# Shaping a minibinder against a sorbose-family PTS IIB component

The binder covered a helical stretch and neighboring loops on the PTS system sorbose subfamily IIB component from Anaerococcus, a surface where exposed hydrophobic side chains sat among lysines and polar groups. All structures and binding effects described here were computed, not measured.

Target sequence, possibly one domain of the protein: MIKLLRIDHRLLHGQVAFSWSQALNANAILLANDALVHDKLRQNVIKFSKPAGVKVIAKSLEDSVAAIKSGVTDKYNLFIIVESIEDCEKLVNALDIKEVNLGGTYPHEGYEKLEVAVYANEEDKNILRRMIANGVDVYIQGVPSSNRVNVKDII

Starting binder, 87 residues: GFYDLSDEQQDEVIAGLSAAVYDSYDAASDPAEFKRLFEKALRRLARENMDEEGAEEFVDYVMEALFGDNRSYPYEQLAQDDDGYEQ

The two are predicted to dock like this:
């Protein structure tokens, strides 16, 4: 069962990802990313940074959708992380997801800072607006103890 | 840098990275010593396999990925695995 879909450009990192796994009672983390599945170095580094007792799985976006639709992940408390707002929308549409945690995006030069750790250009904002218009609850929250900021209130 | 290496050289460097993790864990008494020993081993691994610029980029990437939140997750993970897990 999907517990949360999070956007985080660092994917699995530090205590931030750990605290969400505990808050969600997650026993599996799916890193849905097309580049990651071909990157032996990133995969090796992730093995050494994962929480104890939590399974970490790397899949392409397409294979992530297929795995979830097949029901093979239904037995897990599944925490899904994608790297970007663009990749997030692909999963949202394919899986009819209604809740998105916007955790952090890469601070590209020239991008607008929407909140702490969250940067977006006009294309990113249009994607966020589209998801919101389709009834998706999109909120910025870096760690579980922080207050939520609903993206609909600031874009 | 790392991505300019052949597939075989990449596999050797990745094996060396994993060995550096376990060797540094075995030698360290605490997370801070683990990080210090690992970074030293990682810099040597990089210099043995890459030019100076590529080595610096590789070390920066790995150190940021493992310790960027000023944490020692590999040490904490390995310590938990030492609690008598069979196999």
């Amino acid at each position: 069962m999907i517990k949360l879909l999070r956007i985080d450009h660092r994917l699995l990192h530090g205590q931030v990802a750990f605290s969400w796994s505990q808050a969600l009672n997650a026993n599996a983390i799916l890193l849905a990313n097309d580049a990651l599945v071909h990157d032996k170095l990133r995969q090796n580094v992730i093995k050494f940074s994962k929480p104890a007792g939590v399974k970490v799985i790397a899949k392409s976006l397409e294979d992530s959708v297929a795995a979830i639709k097949s029901g093979v992940t239904d037995k897990y408390n599944l925490f899904i992380i994608v790297e970007s707002i663009e990749d997030c929308e692909k999963l949202v549409n394919a899986l009819d997801i209604k809740e998105v945690n916007l955790g952090g995006t890469y601070p590209h030069e020239g991008y607008e800072k929407l909140e702490v750790a969250v940067y977006a250009n006009e294309e990113d904002k249009n994607i966020l607006r589209r998801m919101i218009a389709n009834g998706v609850d999109v909120y910025i929250q870096g760690v579980p103890s922080s207050n939520r900021v609903n993206v609909k209130d600031i874009i | 840098g790392f991505y300019d290496l052949s597939d075989e050289q990449q596999d050797e460097v990745i094996a060396g990275l994993s060995a550096a993790v376990y060797d540094s864990y075995d030698a360290a008494s605490d997370p801070a010593e683990f990080k210090r020993l690992f970074e030293k081993a990682l810099r040597r691994l990089a210099r043995e396999n890459m030019d100076e610029e590529g080595a610096e980029e590789f070390v920066d990437y790995v150190m940021e990925a493992l310790f960027g939140d000023n944490r020692s997750y590999p040490y904490e993970q390995l310590a938990q695995d030492d609690d008598g897990y069979e196999q």

The binder's first and third helices initially lay against target Leu41, Val45 and Phe48, with target Lys40 and Asn44 offering polar partners. Each design was made from, and compared with, the best one so far, called the parent.

## Design 1: Asp11Ser and Ile14Ala

Shrinking these first-helix residues improved predicted binding, and this design became the parent. Binder Asp11 had formed a salt bridge with target Lys40, while Ile14 had touched target Lys40, Leu41 and Asn44. Their replacements simply rested against Lys40. Elsewhere, binder Leu17 reached target Asn44, Tyr61 met target Val45, and Tyr22 hydrogen-bonded to target Lys47. Smaller side chains may have let the helix settle more comfortably, though neither change was tested alone.

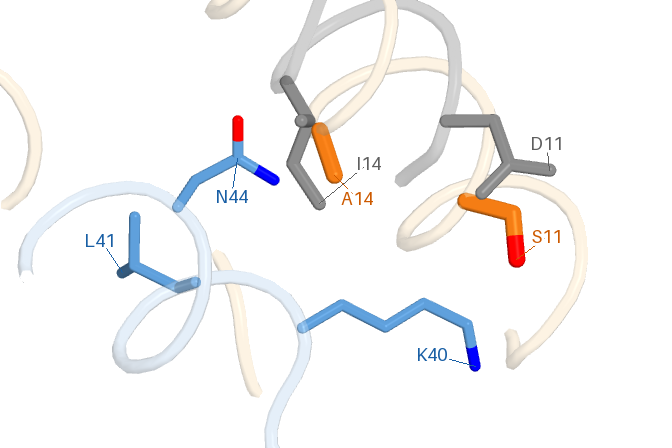
Asp11Ser and Ile14Ala beside target Lys40, Leu41 and Asn44, with old side chains gray, new ones orange and target residues blue. Dashes in these pictures mark polar contacts in a single prediction; the description keeps to bonds found in a majority of the models.

## Design 2: Tyr3Val and Tyr73Ala

Predicted binding fell sharply, and no reliable complex emerged. In the parent, binder Tyr3 had hydrogen-bonded to target Asp39 and leaned on Leu41, while Tyr73, in the fourth helix, had touched target Ser49. Valine and alanine have neither tyrosine's reach nor its hydroxyl, so either loss could have mattered.

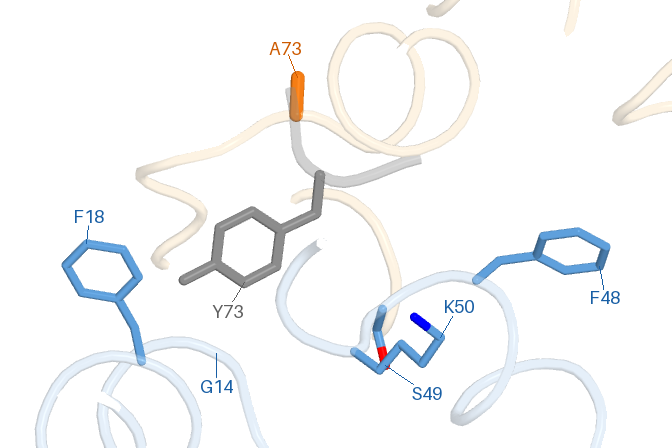
Tyr73Ala laid onto the parent's pose, near target Gly14, Phe18 and Ser49.

## Design 3: Tyr73Val and Gln80Asn

This pair left predicted binding essentially unchanged and was not kept. Binder Val73 preserved the contact with target Ser49, while Asn80 gave up only a marginal one with target Ala52. The ring at position 73 therefore seemed dispensable, casting more suspicion on Tyr3Val in design 2.

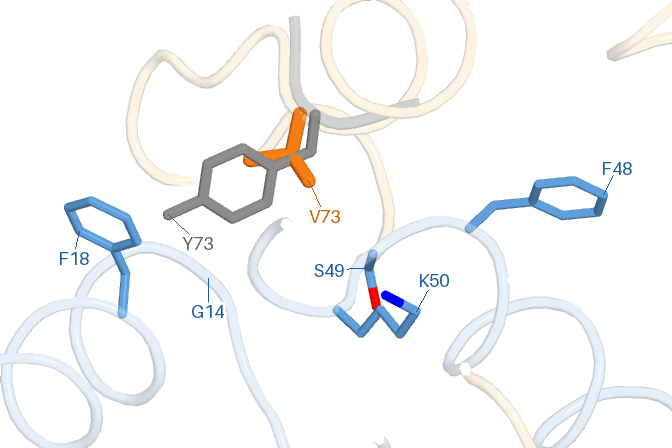
Tyr73Val near target Gly14, Phe18 and Ser49.

## Design 4: Ala14Ile, Ser18Asn and Glu76Arg

Together, these changes reduced predicted binding. Binder Ile14 recovered its contacts with target Leu41 and Asn44, but binder Tyr3, Ser11 and Leu17 lost contacts of their own, suggesting crowding. Asn18 kept serine's hydrogen bond to target Asn44 but no longer touched Phe48. Binder position 76 had no stable partner with either charge.

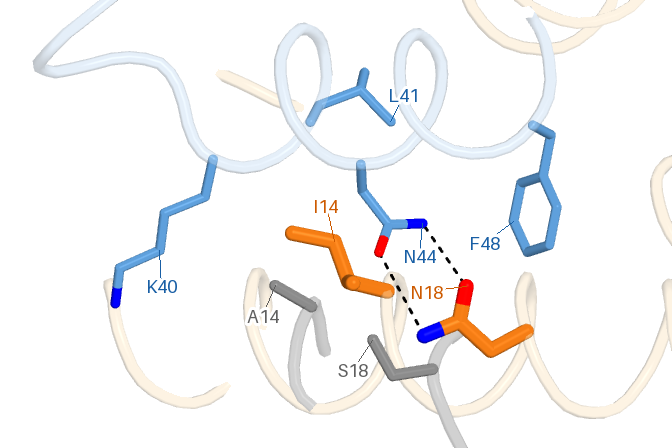
Ala14Ile and Ser18Asn beside target Lys40, Leu41, Asn44 and Phe48.

## Design 5: Leu66Ile, Asp69Pro and Tyr85Phe

Predicted binding was reduced, and the pose shifted. Binder Leu66 had spanned target Val45, Phe48 and Ser49, whereas isoleucine reached only Phe48. Pro69 lost aspartate's hydrogen bond to the backbone of target Gln15.

In the parent's tail, Tyr85 had nestled among target Gln43, Ile46, Lys47, Val56 and Ala58. Phe85 moved to another patch, around target Ile57 and Leu78, and the tail's backbone hydrogen bonds to target Val56 disappeared. The hydroxyl may have helped select the original site.

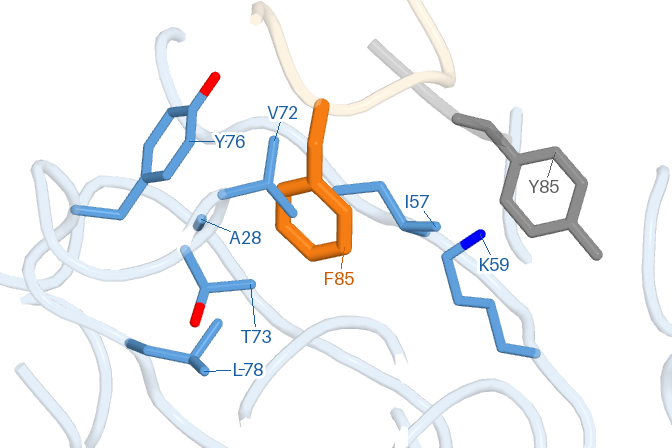
Tyr85Phe near target Ile57, Tyr76 and Leu78, with the parent laid onto the new pose.

## Design 6: Tyr22His, Leu66Ile and Asp82Glu

These three changes also reduced predicted binding. Binder His22 lost tyrosine's hydrogen bond to target Lys47 and, like Ile66, only grazed target Phe48. In the tail, Asp82 had formed a salt bridge with target Lys50 and a hydrogen bond to the Gly53 backbone. Glutamate made neither, suggesting that length mattered as well as charge.

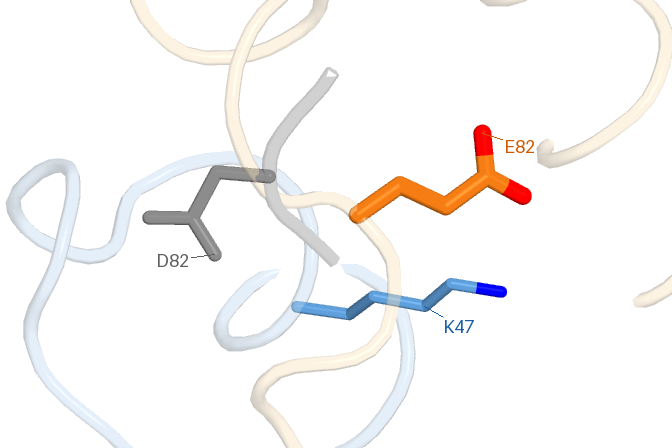
Asp82Glu near target Lys47, with the parent laid onto the new pose.

## Design 7: Gln77Glu, Asp82Glu and Gly84Gln

The result was a reduction in predicted binding. Binder Gln77 had hydrogen-bonded to the backbone of target Phe48 and Lys50; glutamate, lacking the amide donor, merely touched target Ala52. Glu82 again missed aspartate's partners. Gln84 lost glycine's backbone pairing with target Val56, perhaps because that geometry needed glycine's flexibility.

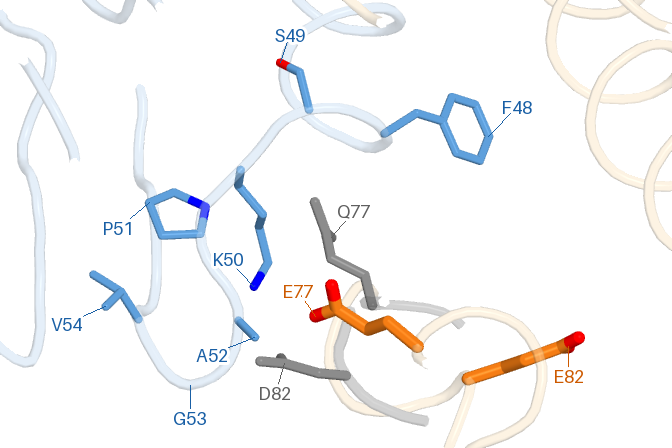
Gln77Glu and Asp82Glu beside the target stretch from Phe48 to Val54.

## Design 8: Ser11Ile, Phe58Lys and Tyr73Leu

Predicted binding dropped steeply, with no dependable pose. In the parent, binder Ser11 had touched target Lys40, Phe58 had covered target Leu41, and Tyr73 had met target Ser49. Since position 73 had tolerated valine, likelier causes were the added bulk at 11 or a charged lysine facing the hydrophobic leucine.

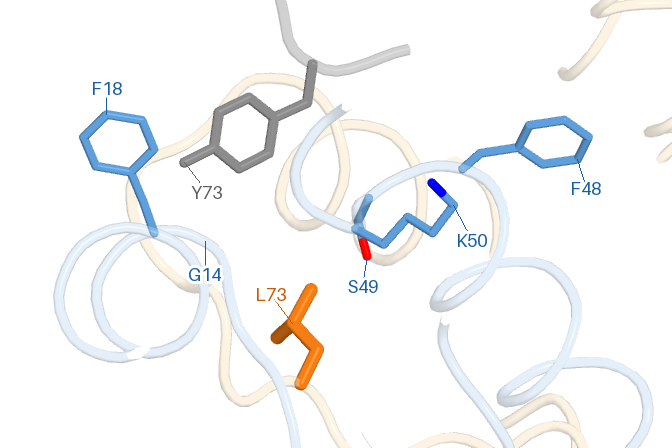
Tyr73Leu laid onto the parent's pose, near target Gly14, Phe18 and Ser49.

## Design 9: Tyr61Pro and Val62Leu

This third-helix pair greatly reduced predicted binding. Binder Tyr61 had covered target Leu41 and Val45, and proline held neither. Leu62 made firmer contact with Leu41 than valine had, without rescuing the design. Proline lacks the backbone NH that a helix relies on, so it probably disturbed the fold too.

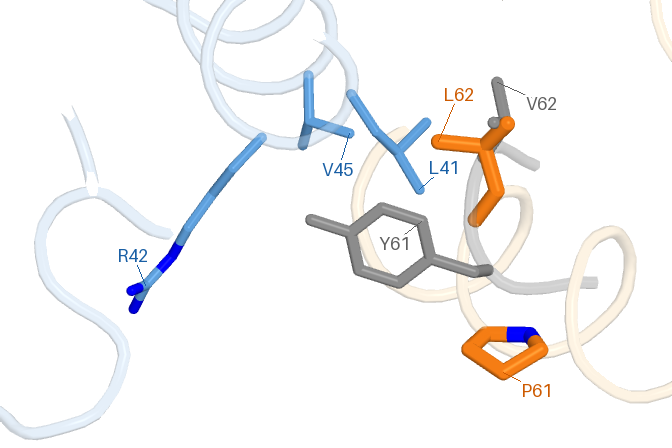
Tyr61Pro and Val62Leu beside target Leu41, Arg42 and Val45.

## Design 10: Ala14Arg, Phe58Leu and Gln77Asp

A large loss of predicted binding followed, and the binder could not be placed with confidence. Arginine brought bulk and positive charge to where binder Ala14 had touched target Lys40. Leucine removed the ring that had covered target Leu41, and aspartate could not donate Gln77's hydrogen bonds to the target backbone. Any of these might have contributed.

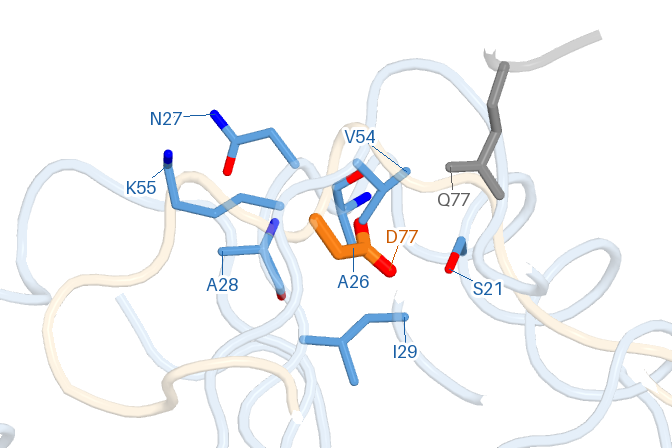
Gln77Asp laid onto the parent's pose, with target Ala26, Asn27, Val54 and Lys55 among the residues drawn.

## Design 11: Tyr61Leu, Leu66Ala and Tyr85Phe

Predicted binding was much reduced, and the binder shifted. Its Leu61 kept target Leu41 and its Ala66 kept target Phe48, but neither reached Val45. Phe85 found no lasting partner, while binder Ser18 and Tyr22 slipped off Phe48. Thinner coverage of the target's hydrophobic ridge plausibly loosened the whole arrangement.

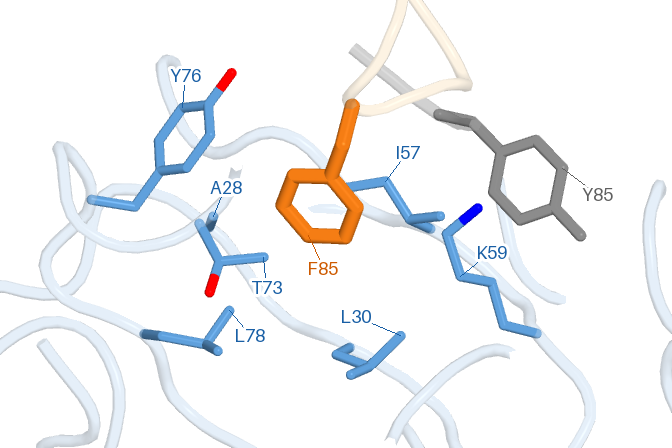
Tyr85Phe near target Leu30, Ile57 and Leu78, with the parent laid onto the new pose.

## Design 12: Phe58Trp and Asp69Glu

Though conservative, these changes strongly reduced predicted binding. Binder Trp58 still touched target Leu41, and Glu69 still hydrogen-bonded to the backbone of target Gln15. Binder Ala14 and Tyr22 lost their links to target Lys40 and Lys47, respectively, but the contacts did not explain so large a drop.

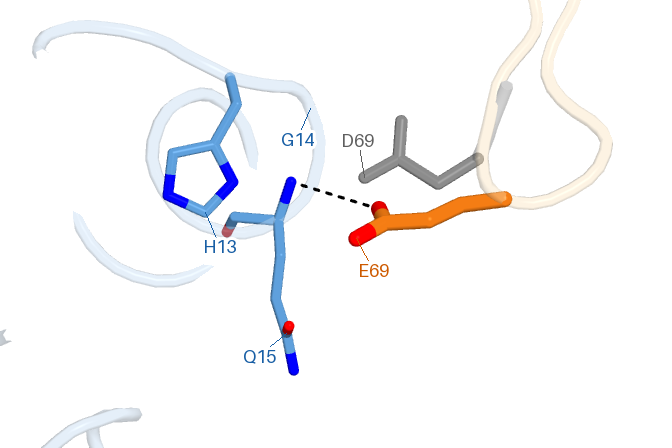
Asp69Glu beside target His13, Gly14 and Gln15.

## Design 13: Glu57Arg, Asn70Asp and Arg71Pro

Predicted binding improved, making this the new parent. None of the replaced residues had steadily touched the target, and of the new ones only Asp70 brushed target Gln15. However, binder Asp69 gained a salt bridge with target Arg10, Tyr73 a hydrogen bond to the target Ser49 backbone, and Phe2 a contact with target Lys40.

Proline may have stiffened the binder's loop in a useful shape, although no change was isolated. The gain came despite binder Ala14, Tyr22 and Tyr61 losing contacts with target Lys40, Lys47 and Val45, respectively.

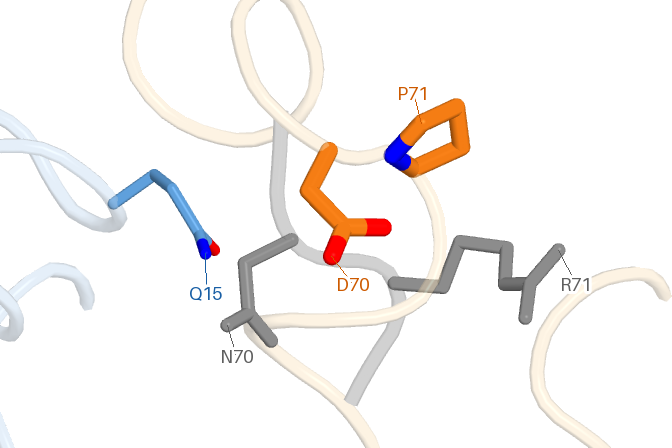
Asn70Asp and Arg71Pro near target Gln15.

## Design 14: Leu66Tyr, Gln80Glu and Tyr85Pro

Against the new parent, predicted binding was reduced. Binder Tyr66 retained leucine's contacts with target Val45 and Phe48, and Glu80 settled against target Ala52. Pro85, however, abandoned tyrosine's site among target Gln43, Ile46, Lys47 and Val56, the most apparent cause of the decline.

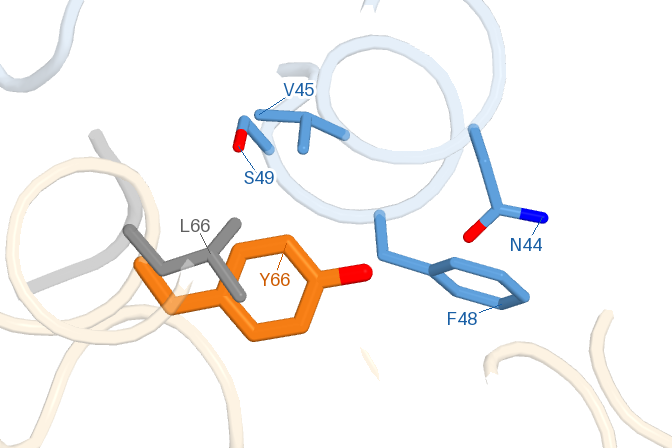
Leu66Tyr beside target Asn44, Val45, Phe48 and Ser49.

## Design 15: Phe2Met, Ser11Tyr and Glu86His

Predicted binding fell heavily as the pose moved. Binder Phe2 had touched target Lys40 and Leu41, and Ser11 had touched Lys40. Glu86 had formed a salt bridge with target Lys55 and backbone hydrogen bonds with target Val56 and Ala58. None of the replacements held a steady contact, so the binder seemed to have lost anchors at both ends.

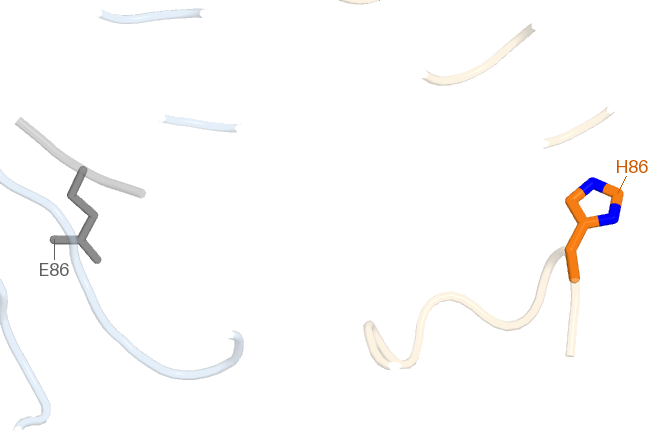
Glu86His with the parent laid onto the new pose and no target residue close enough to draw.

## Design 16: Gln9Lys and Glu53Ala

These changes made no appreciable difference to predicted binding, and the parent stayed. The positions, in the binder's first and third helices, had no stable target contact before or after, which probably explained their tolerance of altered charge.

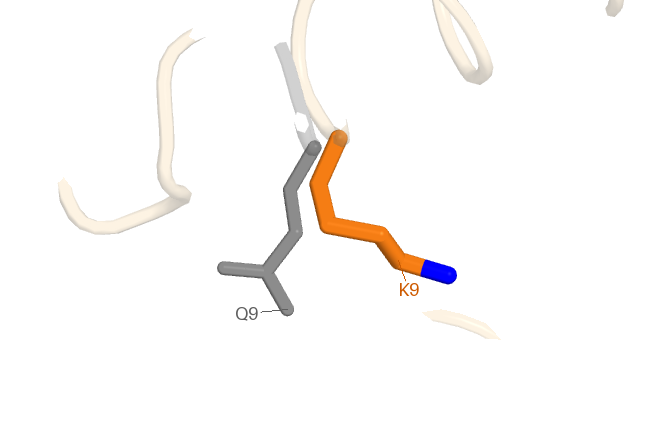
Gln9Lys, with no target residue near enough to show.

## Design 17: Gln9Lys and Lys35Arg

Predicted binding was again about the same, and neither change was kept. Binder position 9 still had no target partner, and position 35, in the second helix, exchanged one positive side chain for another outside the interface.

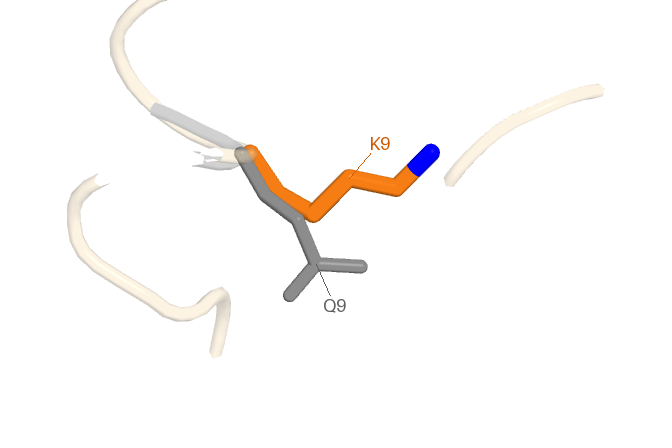
Gln9Lys, too far from any target residue for one to be drawn.

## Design 18: Glu53Ala, Glu56Gln and Ser72Asp

This trio left predicted binding effectively unchanged, so the parent was retained. None of these binder positions engaged the target in either form. A hydrogen bond from the backbone of binder Ala14 to target Asn44 disappeared without evident cost.

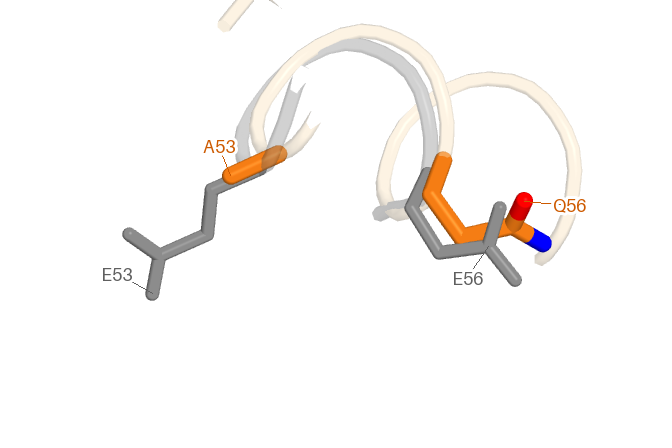
Glu53Ala and Glu56Gln, with no target residue close enough to appear.

## What this target wanted

Design 13 was the best overall, carrying Asp11Ser, Ile14Ala, Glu57Arg, Asn70Asp and Arg71Pro. Its interface was confidently modelled, and its predicted binding was improved over the start.

Final binder: GFYDLSDEQQSEVAAGLSAAVYDSYDAASDPAEFKRLFEKALRRLARENMDEEGAERFVDYVMEALFGDDPSYPYEQLAQDDDGYEQ

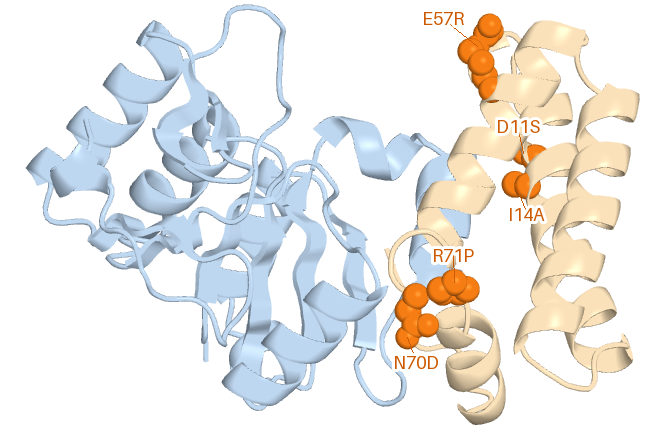
The final complex, with the target pale blue, the binder pale orange and the side chains changed from the start as orange spheres.

Because changes came in groups, preferences at single positions remained inferences. The predictions favored hydrophobic cover for the target's exposed helix: aromatic binder Phe2, Tyr3, Phe58 and Tyr61 around target Leu41, Leu66 across Val45 and Phe48, and Val21, Tyr22 and Leu78 against Phe48. Small residues suited binder positions 11, 14 and 18, facing target Lys40 and Asn44.

Around that core, they favored polar groups of the right length: binder Tyr3 at target Asp39, Asp69 at Arg10, Asp82 at Lys50, Glu86 at Lys55, and the Gln77 amide against the target backbone. Asp70 and Pro71 suited the binder's loop, while its tail fared best with Gly84 pairing with target Val56 and Tyr85 tucked beside Ile46.

The predictions argued against bulk at binder positions 11 and 14, proline in the third helix, acids at 77, and even look-alike replacements for Phe58, Leu66, Asp69, Asp82 or Tyr85. They left room for valine at 73 and for variation at 9, 35, 53, 56 and 72, which held no steady contact with the target.